Engineer: The site on this DUF5675 domain-containing protein features a strand valine with its backbone open to hydrogen bonding. Here are the sequences, each numbered sequentially, including the nanobody.

Target: MIEKPKASLLLIRDTFTDKSVVSKLYLNGEFYGHTLELPWNDNKKGISCIPKGVYEVKKRHTEKSKYKYEHLHILDVRDRELILMHIGNYPKNSKGCILLGNTRALNFVGESRKAFYRLMYDLGSFEEIELIIKNR

Starting nanobody binder: QVQLVESGGGLVQPGRSLRLSCAASGYFDNYARMAWYRQAPGKQRELVASIRYSGSTNYADSVKGRFTISRDNGKNTVYLQMNSLKPEDTAVYYCNVGFGNYWGQGTQVTVSS

Modelled complex:
């Protein structure tokens, strides 16, 4: 039986402020970039990042989306819906979603559009995508 | 560090039932998919059943209609109800989360006269 191609995203939260969490992202063990999320606020809709956990991720592209480019949907987040990875640089760009960038600063990730399009291109060959979220 | 602790295995006669459970404890607060695999001597580990946080399930053909997977999301615990057991079900049963990343130690199920 041929094993399906799998991508493993590892998100390690390392910098915590009252406005955000900035993290390192790895793809299949190799450093890939930085992410930005909202602070942990008891998993509350609209104001919290999602729980540390093991998640399945699907590519998402639909005419109904606010985001008119292919992006990522994080599945089966308890008590949450439509948690995405998408383009954005600041905490106000997230309602619980994960933002990717090539660089980081306090409460900020830079070059998000460039980083995100590169990630989507690199994920194009994989049928299964897993996301593991940890605190450092 | 994630600990997956299986229980409920044992020796039973054909046609009887067993209920396996696996509690996930430690580091993670959300497990999108939990699963049971089994491995008989000399064979490859095979998926028995999986269940998503949403309740959606998937079963191997060899156990459909006889086994039922369920989960308690509040306890991060997955269960496998095994009815109408056959000698062919004899194996070590493993709890799994992730795509092969986190495994329990296994619990032996032996179905024999």
């Amino acid at each position: 039986m041929i094993e399906k191609p799998k991508a493993s995203l590892l998100l390690i939260r390392d910098t915590f402020t009252d406005k955000s969490v900035v993290s390192k992202l790895y793809l299949n063990g190799e450093f890939y970039g930085h992410t930005l999320e909202l602070p942990w606020n008891d998993n509350k809709k609209g104001i919290s990042c999602i729980p540390k956990g093991v998640y399945e991720v699907k590519k998402r592209h639909t005419e109904k989306s606010k985001y008119k480019y292919e992006h990522l949907h994080i599945l089966d987040v308890r008590d949450r819906e439509l948690i995405l990875m998408h383009i954005g640089n600041y905490p106000k760009n997230s309602k619980g979603c994960i933002l990717l960038g090539n660089t980081r600063a306090l409460n900020f990730v830079g070059e998000s559009r460039k980083a995100f399009y590169r990630l989507m291109y690199d994920l194009g060959s994989f049928e299964e995508i897993e996301l593991i979220i940890k605190n450092r | 560090q994630v600990q997956l602790v299986e229980s409920g295995g044992g020796l039973v006669q054909p046609g009887r039932s067993l209920r396996l459970s696996c509690a996930a404890s430690g580091y993670f607060d959300n497990y999108a998919r939990m699963a049971w695999y089994r491995q008989a001597p000399g064979k490859q580990r095979e998926l028995v059943a999986s269940i998503r946080y949403s309740g959606s399930t998937n079963y191997a053909d060899s156990v459909k209609g006889r086994f039922t997977i369920s989960r308690d999301n509040g306890k991060n615990t997955v269960y496998l109800q095994m009815n109408s057991l056959k000698p062919e079900d004899t194996a070590v049963y493993y709890c799994n989360v992730g795509f092969g990343n986190y495994w329990g130690q296994g619990t032996q199920v032996t179905v024999s006269s």

Analyst: That valine is the target's V54. Every structure and change in binding here is computed, not measured.

Engineer: The binder's A32, in CDR1, makes a backbone hydrogen bond with target V54 and rests on Y55. Does A32->G strengthen the predicted hold?

Analyst: Yes, predicted binding strengthens, and this mutant becomes the baseline. Glycine keeps the backbone bond but gives up Y55. Binder V97 now meets target V54, while binder R52 loses its salt bridge to target D76 and nears K58. Removing the methyl may let the binder settle closer to the strand.

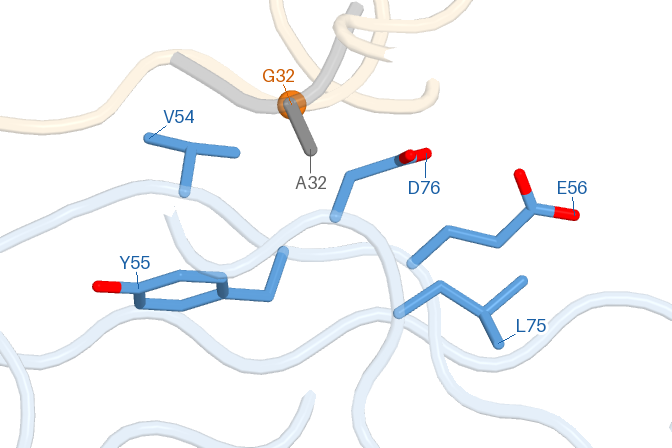
A32->G beside target V54 and Y55, with the old side chain gray, the new one orange and target residues blue. Here and below, any dashes link polar atoms that lie close in one sampled model; some don't hold up in repeat predictions, and the text doesn't count them.

Engineer: Binder F28, also in CDR1, lies against target K52, G53, V54, I132 and K134. How does F28->H change predicted affinity?

Analyst: It probably lowers it sharply, and no reliable pose emerges. Those aliphatic side chains and lysine stems likely suit a nonpolar ring better than a polar imidazole.

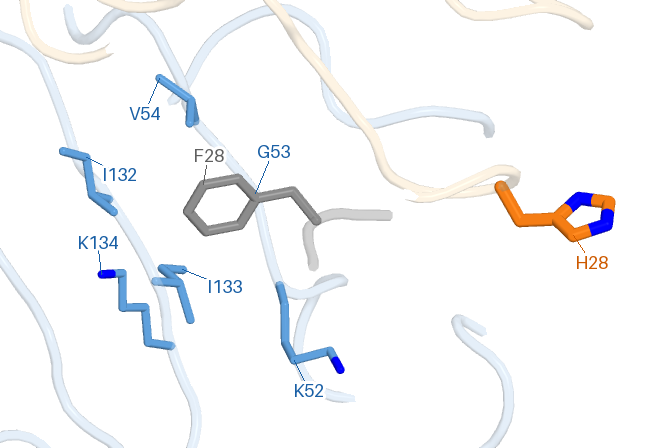
F28->H laid onto the baseline pose, near target V54, I132 and K134.

Engineer: Binder G32 has just its backbone bond to target V54. Is G32->D expected to keep, gain or lose binding?

Analyst: It is likely to lose a great deal, and the model cannot place the binder with confidence. A carboxylate here may be both crowded and repelled by the target's E56 and D76.

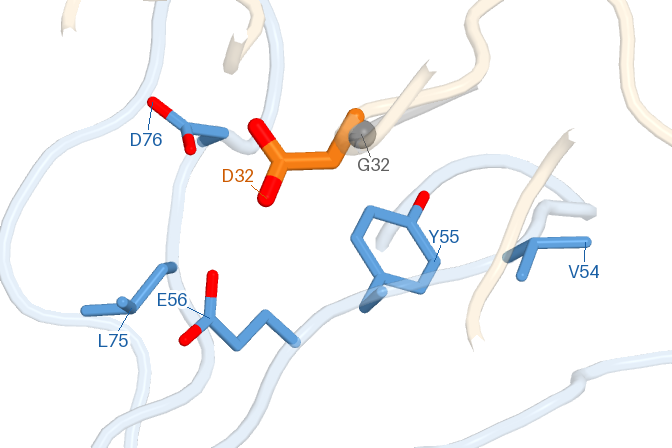
G32->D laid onto the baseline pose, near target V54, E56 and D76.

Engineer: Does G32->Y, at that same backbone contact, strengthen predicted binding?

Analyst: No, it gets weaker in the prediction. Tyrosine keeps the bond and touches target V54, Y55, E56 and E130, but hydrogen bonds from binder N30 to target K52 and binder S54 to target D76 disappear. Its bulk seems to unsettle the neighbors, so glycine stays.

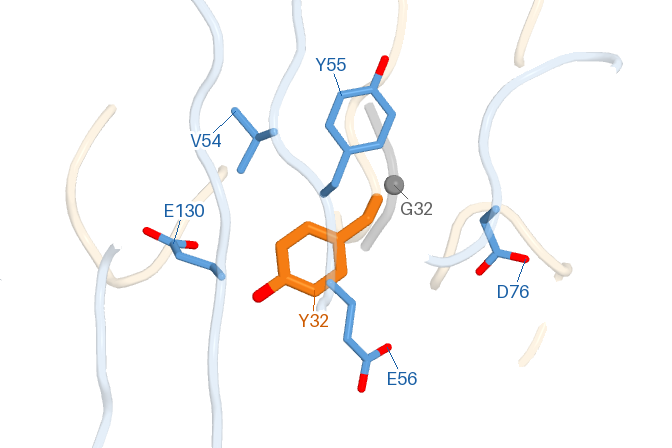
G32->Y among target V54, Y55, E56 and E130.

Engineer: Back to the binder's ring between target V54, I132 and K134. How does F28->Q change predicted affinity?

Analyst: It probably lowers it greatly, leaving no trustworthy pose. Like histidine, glutamine brings polar atoms to a patch that appears to want hydrocarbon.

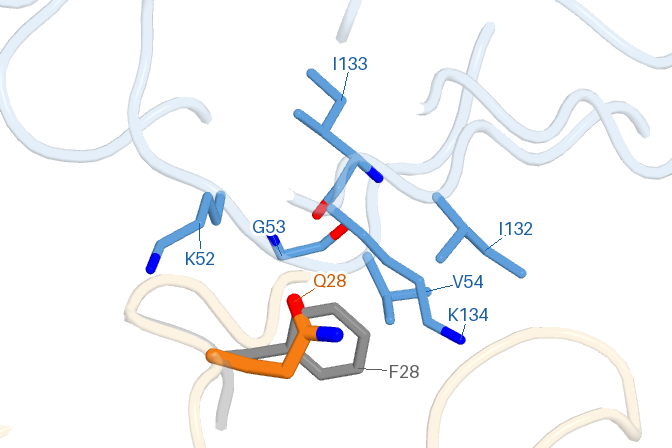
F28->Q with target K52, V54, I132 and K134.

Engineer: Binder S54, in CDR2, hydrogen-bonds to target D76 through backbone and side chain. Should S54->W keep, gain or lose predicted binding?

Analyst: It is likely to lose binding. Tryptophan leans on D76, but both bonds go. An exposed carboxylate presumably does better with a small hydroxyl than a large ring.

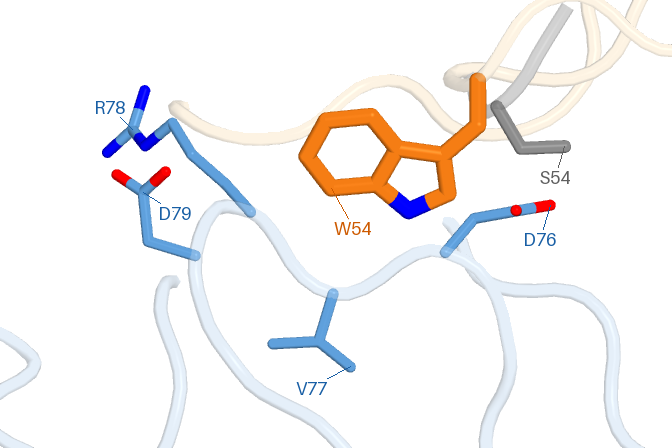
S54->W beside target D76 and R78.

Engineer: Binder R52, in CDR2, forms a salt bridge with target E56 and sits near K58. Does R52->E strengthen the modelled hold?

Analyst: No, modelled binding gets much weaker. The glutamate faces the like charges of target E56 and D76, and binder S54 loses its backbone bond to D76. New polar contacts elsewhere do not compensate. The acids seem to matter more here than the lysine.

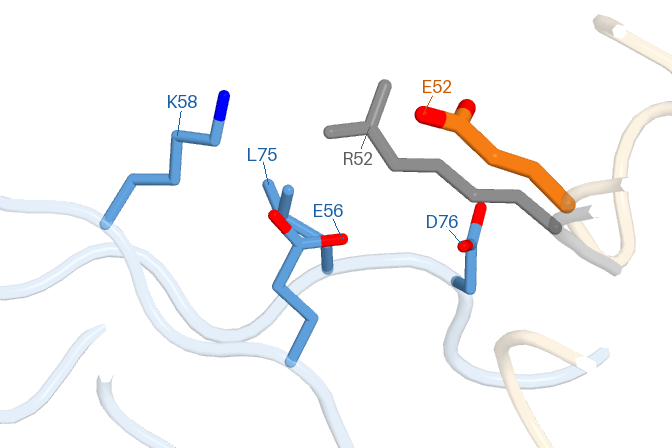
R52->E near target E56, K58 and D76.

Engineer: Binder G98, in CDR3, only grazes target V54 and E130. How does G98->F change predicted affinity?

Analyst: It probably lowers it. The ring merely brushes target K6 and E128. Binder G100 gains a hydrogen bond to target E130, but binder N30, S54 and F99 each lose one. The added bulk apparently disturbs the fit without finding a pocket.

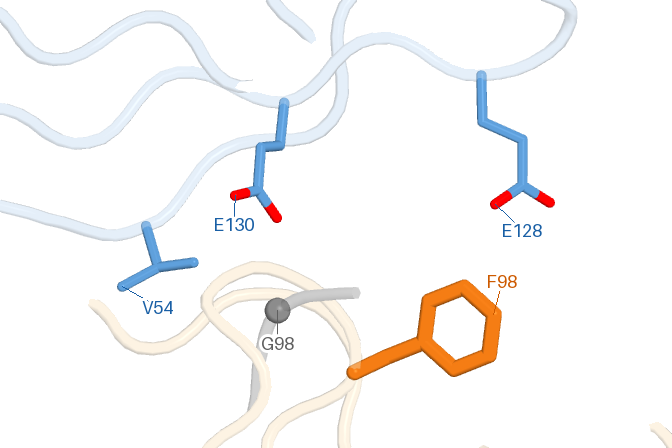
G98->F near target V54, E128 and E130.

Engineer: Binder N30, in CDR1, pairs backbones with target K52 and V54, touches Y55, and hydrogen-bonds to the backbone of D76 and R78. Is N30->D expected to keep, gain or lose binding?

Analyst: It is likely to lose binding. Aspartate gains a salt bridge with target R78 and a hydrogen bond to Y55, but drops the bonds to the D76 and R78 backbone. Asparagine's amide can donate to backbone carbonyls and a carboxylate cannot, which may explain the loss.

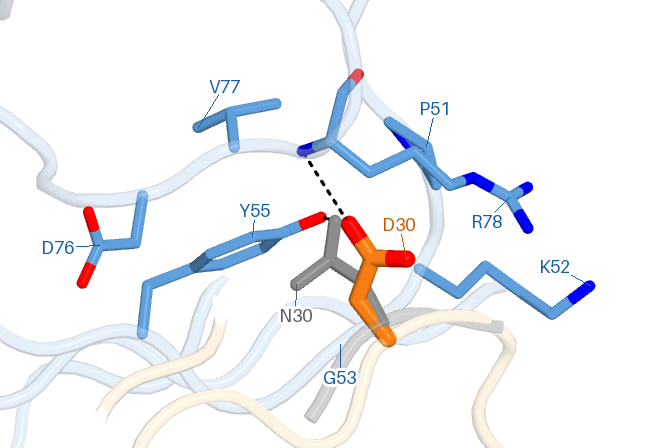
N30->D among target Y55, D76 and R78.

Engineer: Next door, binder D29 bonds through its backbone to target K52 and R78. Does D29->E strengthen predicted binding?

Analyst: Yes, the prediction is stronger, and the baseline now carries A32->G + D29->E. Glutamate keeps the K52 bond, lies against target P51 and R78, and forms a salt bridge with R78, probably thanks to its extra reach. Elsewhere, binder Y37 and N101 gain hydrogen bonds to target E3 and S8, while binder N30 loses those to target K52 and R78.

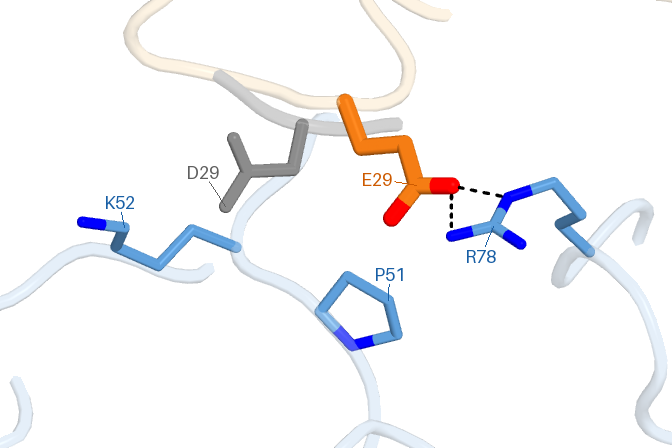
D29->E with target P51, K52 and R78.

Engineer: In this baseline, binder G98 skims target S8, V54, E130 and I132. How does G98->T change predicted affinity?

Analyst: It probably lowers it substantially. Threonine presses on target V54, the binder shifts, and its E29 stops packing against target P51 and R78. Together with the phenylalanine result, this suggests the loop needs glycine's small size or flexibility.

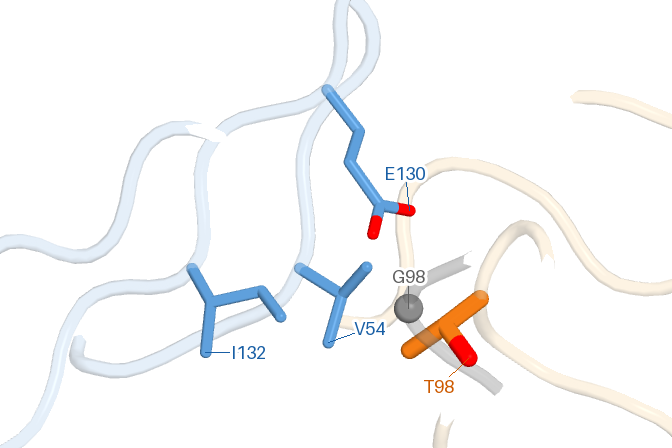
G98->T near target V54, E130 and I132.

Engineer: Binder F28 still contacts target K52, G53, V54, I132 and K134. Would F28->Y be expected to keep, gain or lose binding?

Analyst: It is likely to lose binding. Tyrosine touches the same residues, though binder Y37 loses its bond to target E3. The local contacts don't explain the drop, but a cost for polarity would fit histidine and glutamine too.

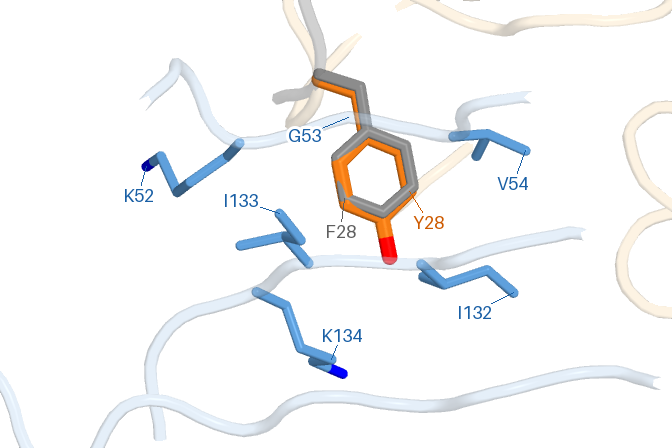
F28->Y against target K52, V54, I132 and K134.

Engineer: Binder Y31, in CDR1, makes only glancing contact with target V54. Does Y31->I strengthen the computed hold?

Analyst: No, computed binding gets weaker. Isoleucine is just as peripheral, yet binder F28 loses contact with target K52, and binder E29 its packing on target P51 and R78. The tyrosine may help shape the loop.

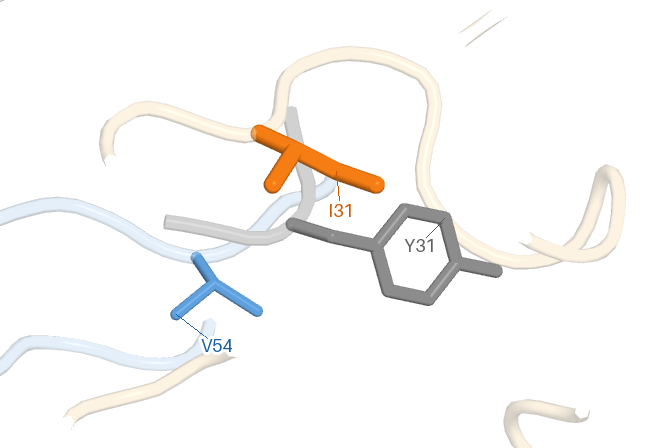
Y31->I near target V54.

Engineer: Binder Y27, in CDR1, rests on target K52 and K134 and hydrogen-bonds to the N135 backbone. How does Y27->L change predicted affinity?

Analyst: It probably lowers it. Leucine retains only K52, and binder E29 no longer packs against target R78. Leucine likely lacks the reach to span both lysines, and it has no hydroxyl for N135.

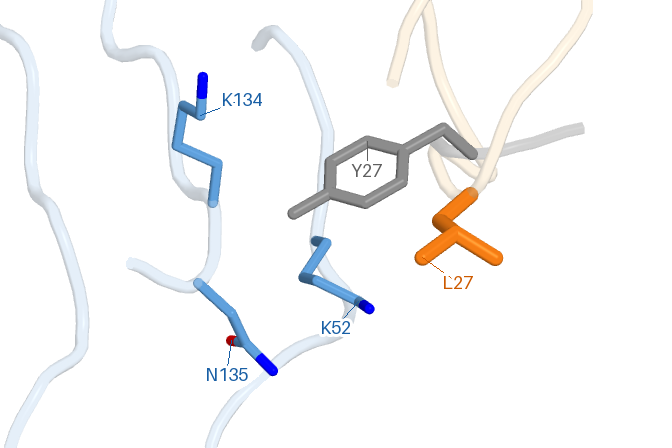
Y27->L with target K52, K134 and N135.

Engineer: Binder N30 now pairs backbones with target V54, touches Y55 and bonds to the D76 backbone. Is N30->I expected to keep, gain or lose binding?

Analyst: It is likely to lose heavily, with no dependable pose. Like aspartate, isoleucine has no side-chain donor, and its branching may also strain the loop.

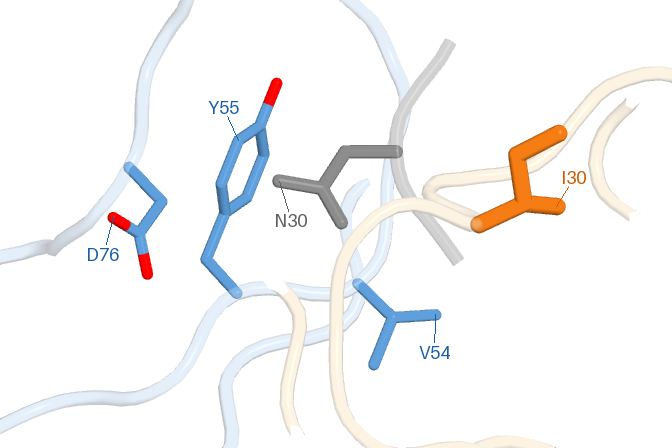
N30->I laid onto the baseline pose, near target V54, Y55 and D76.

Engineer: Binder F99, in CDR3, covers target K6, A7, E128, I129 and E130. Does F99->R strengthen predicted binding?

Analyst: No, the prediction is far weaker. The binder docks differently, with the arginine bonding to the target's V54 backbone and touching D76. Despite its glutamates, the original patch seems to favor a flat nonpolar ring.

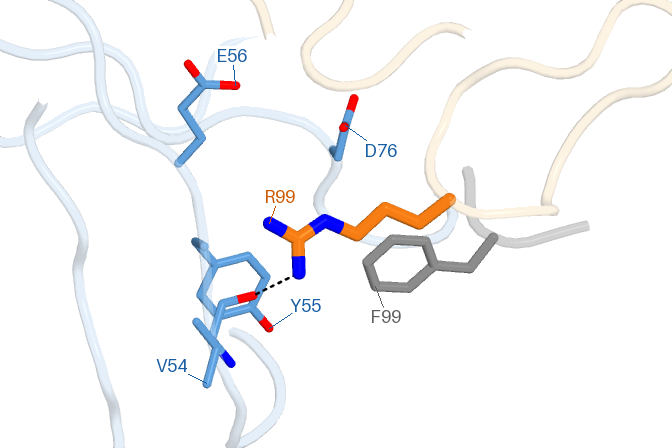
F99->R with the baseline binder laid onto the new pose, near target V54 and D76.

Engineer: Binder R52 still pairs with target E56, close to K58. How does R52->L change predicted affinity?

Analyst: It probably lowers it steeply. Leucine touches E56 without a salt bridge, and binder Y102 loses contact with target I132. Since both reversing and removing the charge hurt, the positive charge is likely what counts.

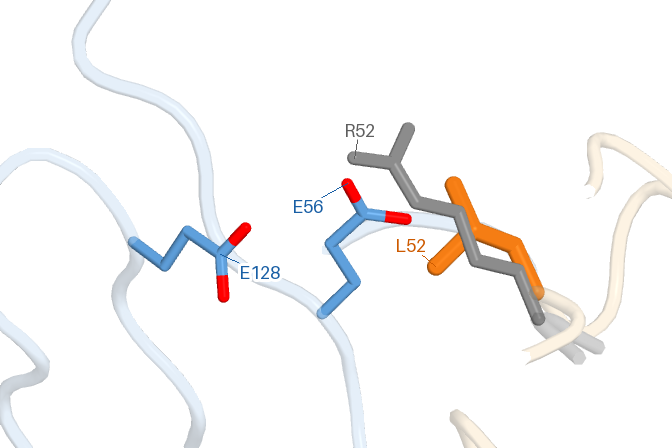
R52->L with target E56 and E128.

Engineer: Which design comes out best overall?

Analyst: A32->G + D29->E, which has a confidently modelled interface and is predicted to bind far better than the start.

Its sequence is: QVQLVESGGGLVQPGRSLRLSCAASGYFENYGRMAWYRQAPGKQRELVASIRYSGSTNYADSVKGRFTISRDNGKNTVYLQMNSLKPEDTAVYYCNVGFGNYWGQGTQVTVSS

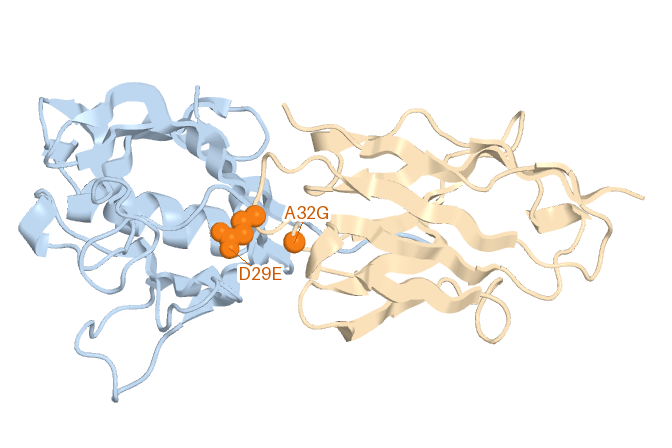
The whole final complex, with the target pale blue, the binder pale orange and side chains that differ from the start as orange spheres.

Engineer: What does this target want from a binder?

Analyst: The predictions favor a CDR1 that pairs its backbone with target K52 and V54. In that loop they favor binder F28 on the nonpolar patch around target V54 and I132, binder Y27 across the target's lysines, binder E29 reaching target R78, and the amide of binder N30 at the target's D76 backbone. Beyond it, they favor a positive binder R52 facing target E56, a small polar binder S54, and the ring of binder F99 over the target's K6 and E130 strands.

They disfavor side chains at binder G32 and G98, polar atoms at binder 28, and replacing binder Y31 with isoleucine, slight as its contact is. They also warn against trading hydrogen bonds or a matched charge for nonpolar bulk.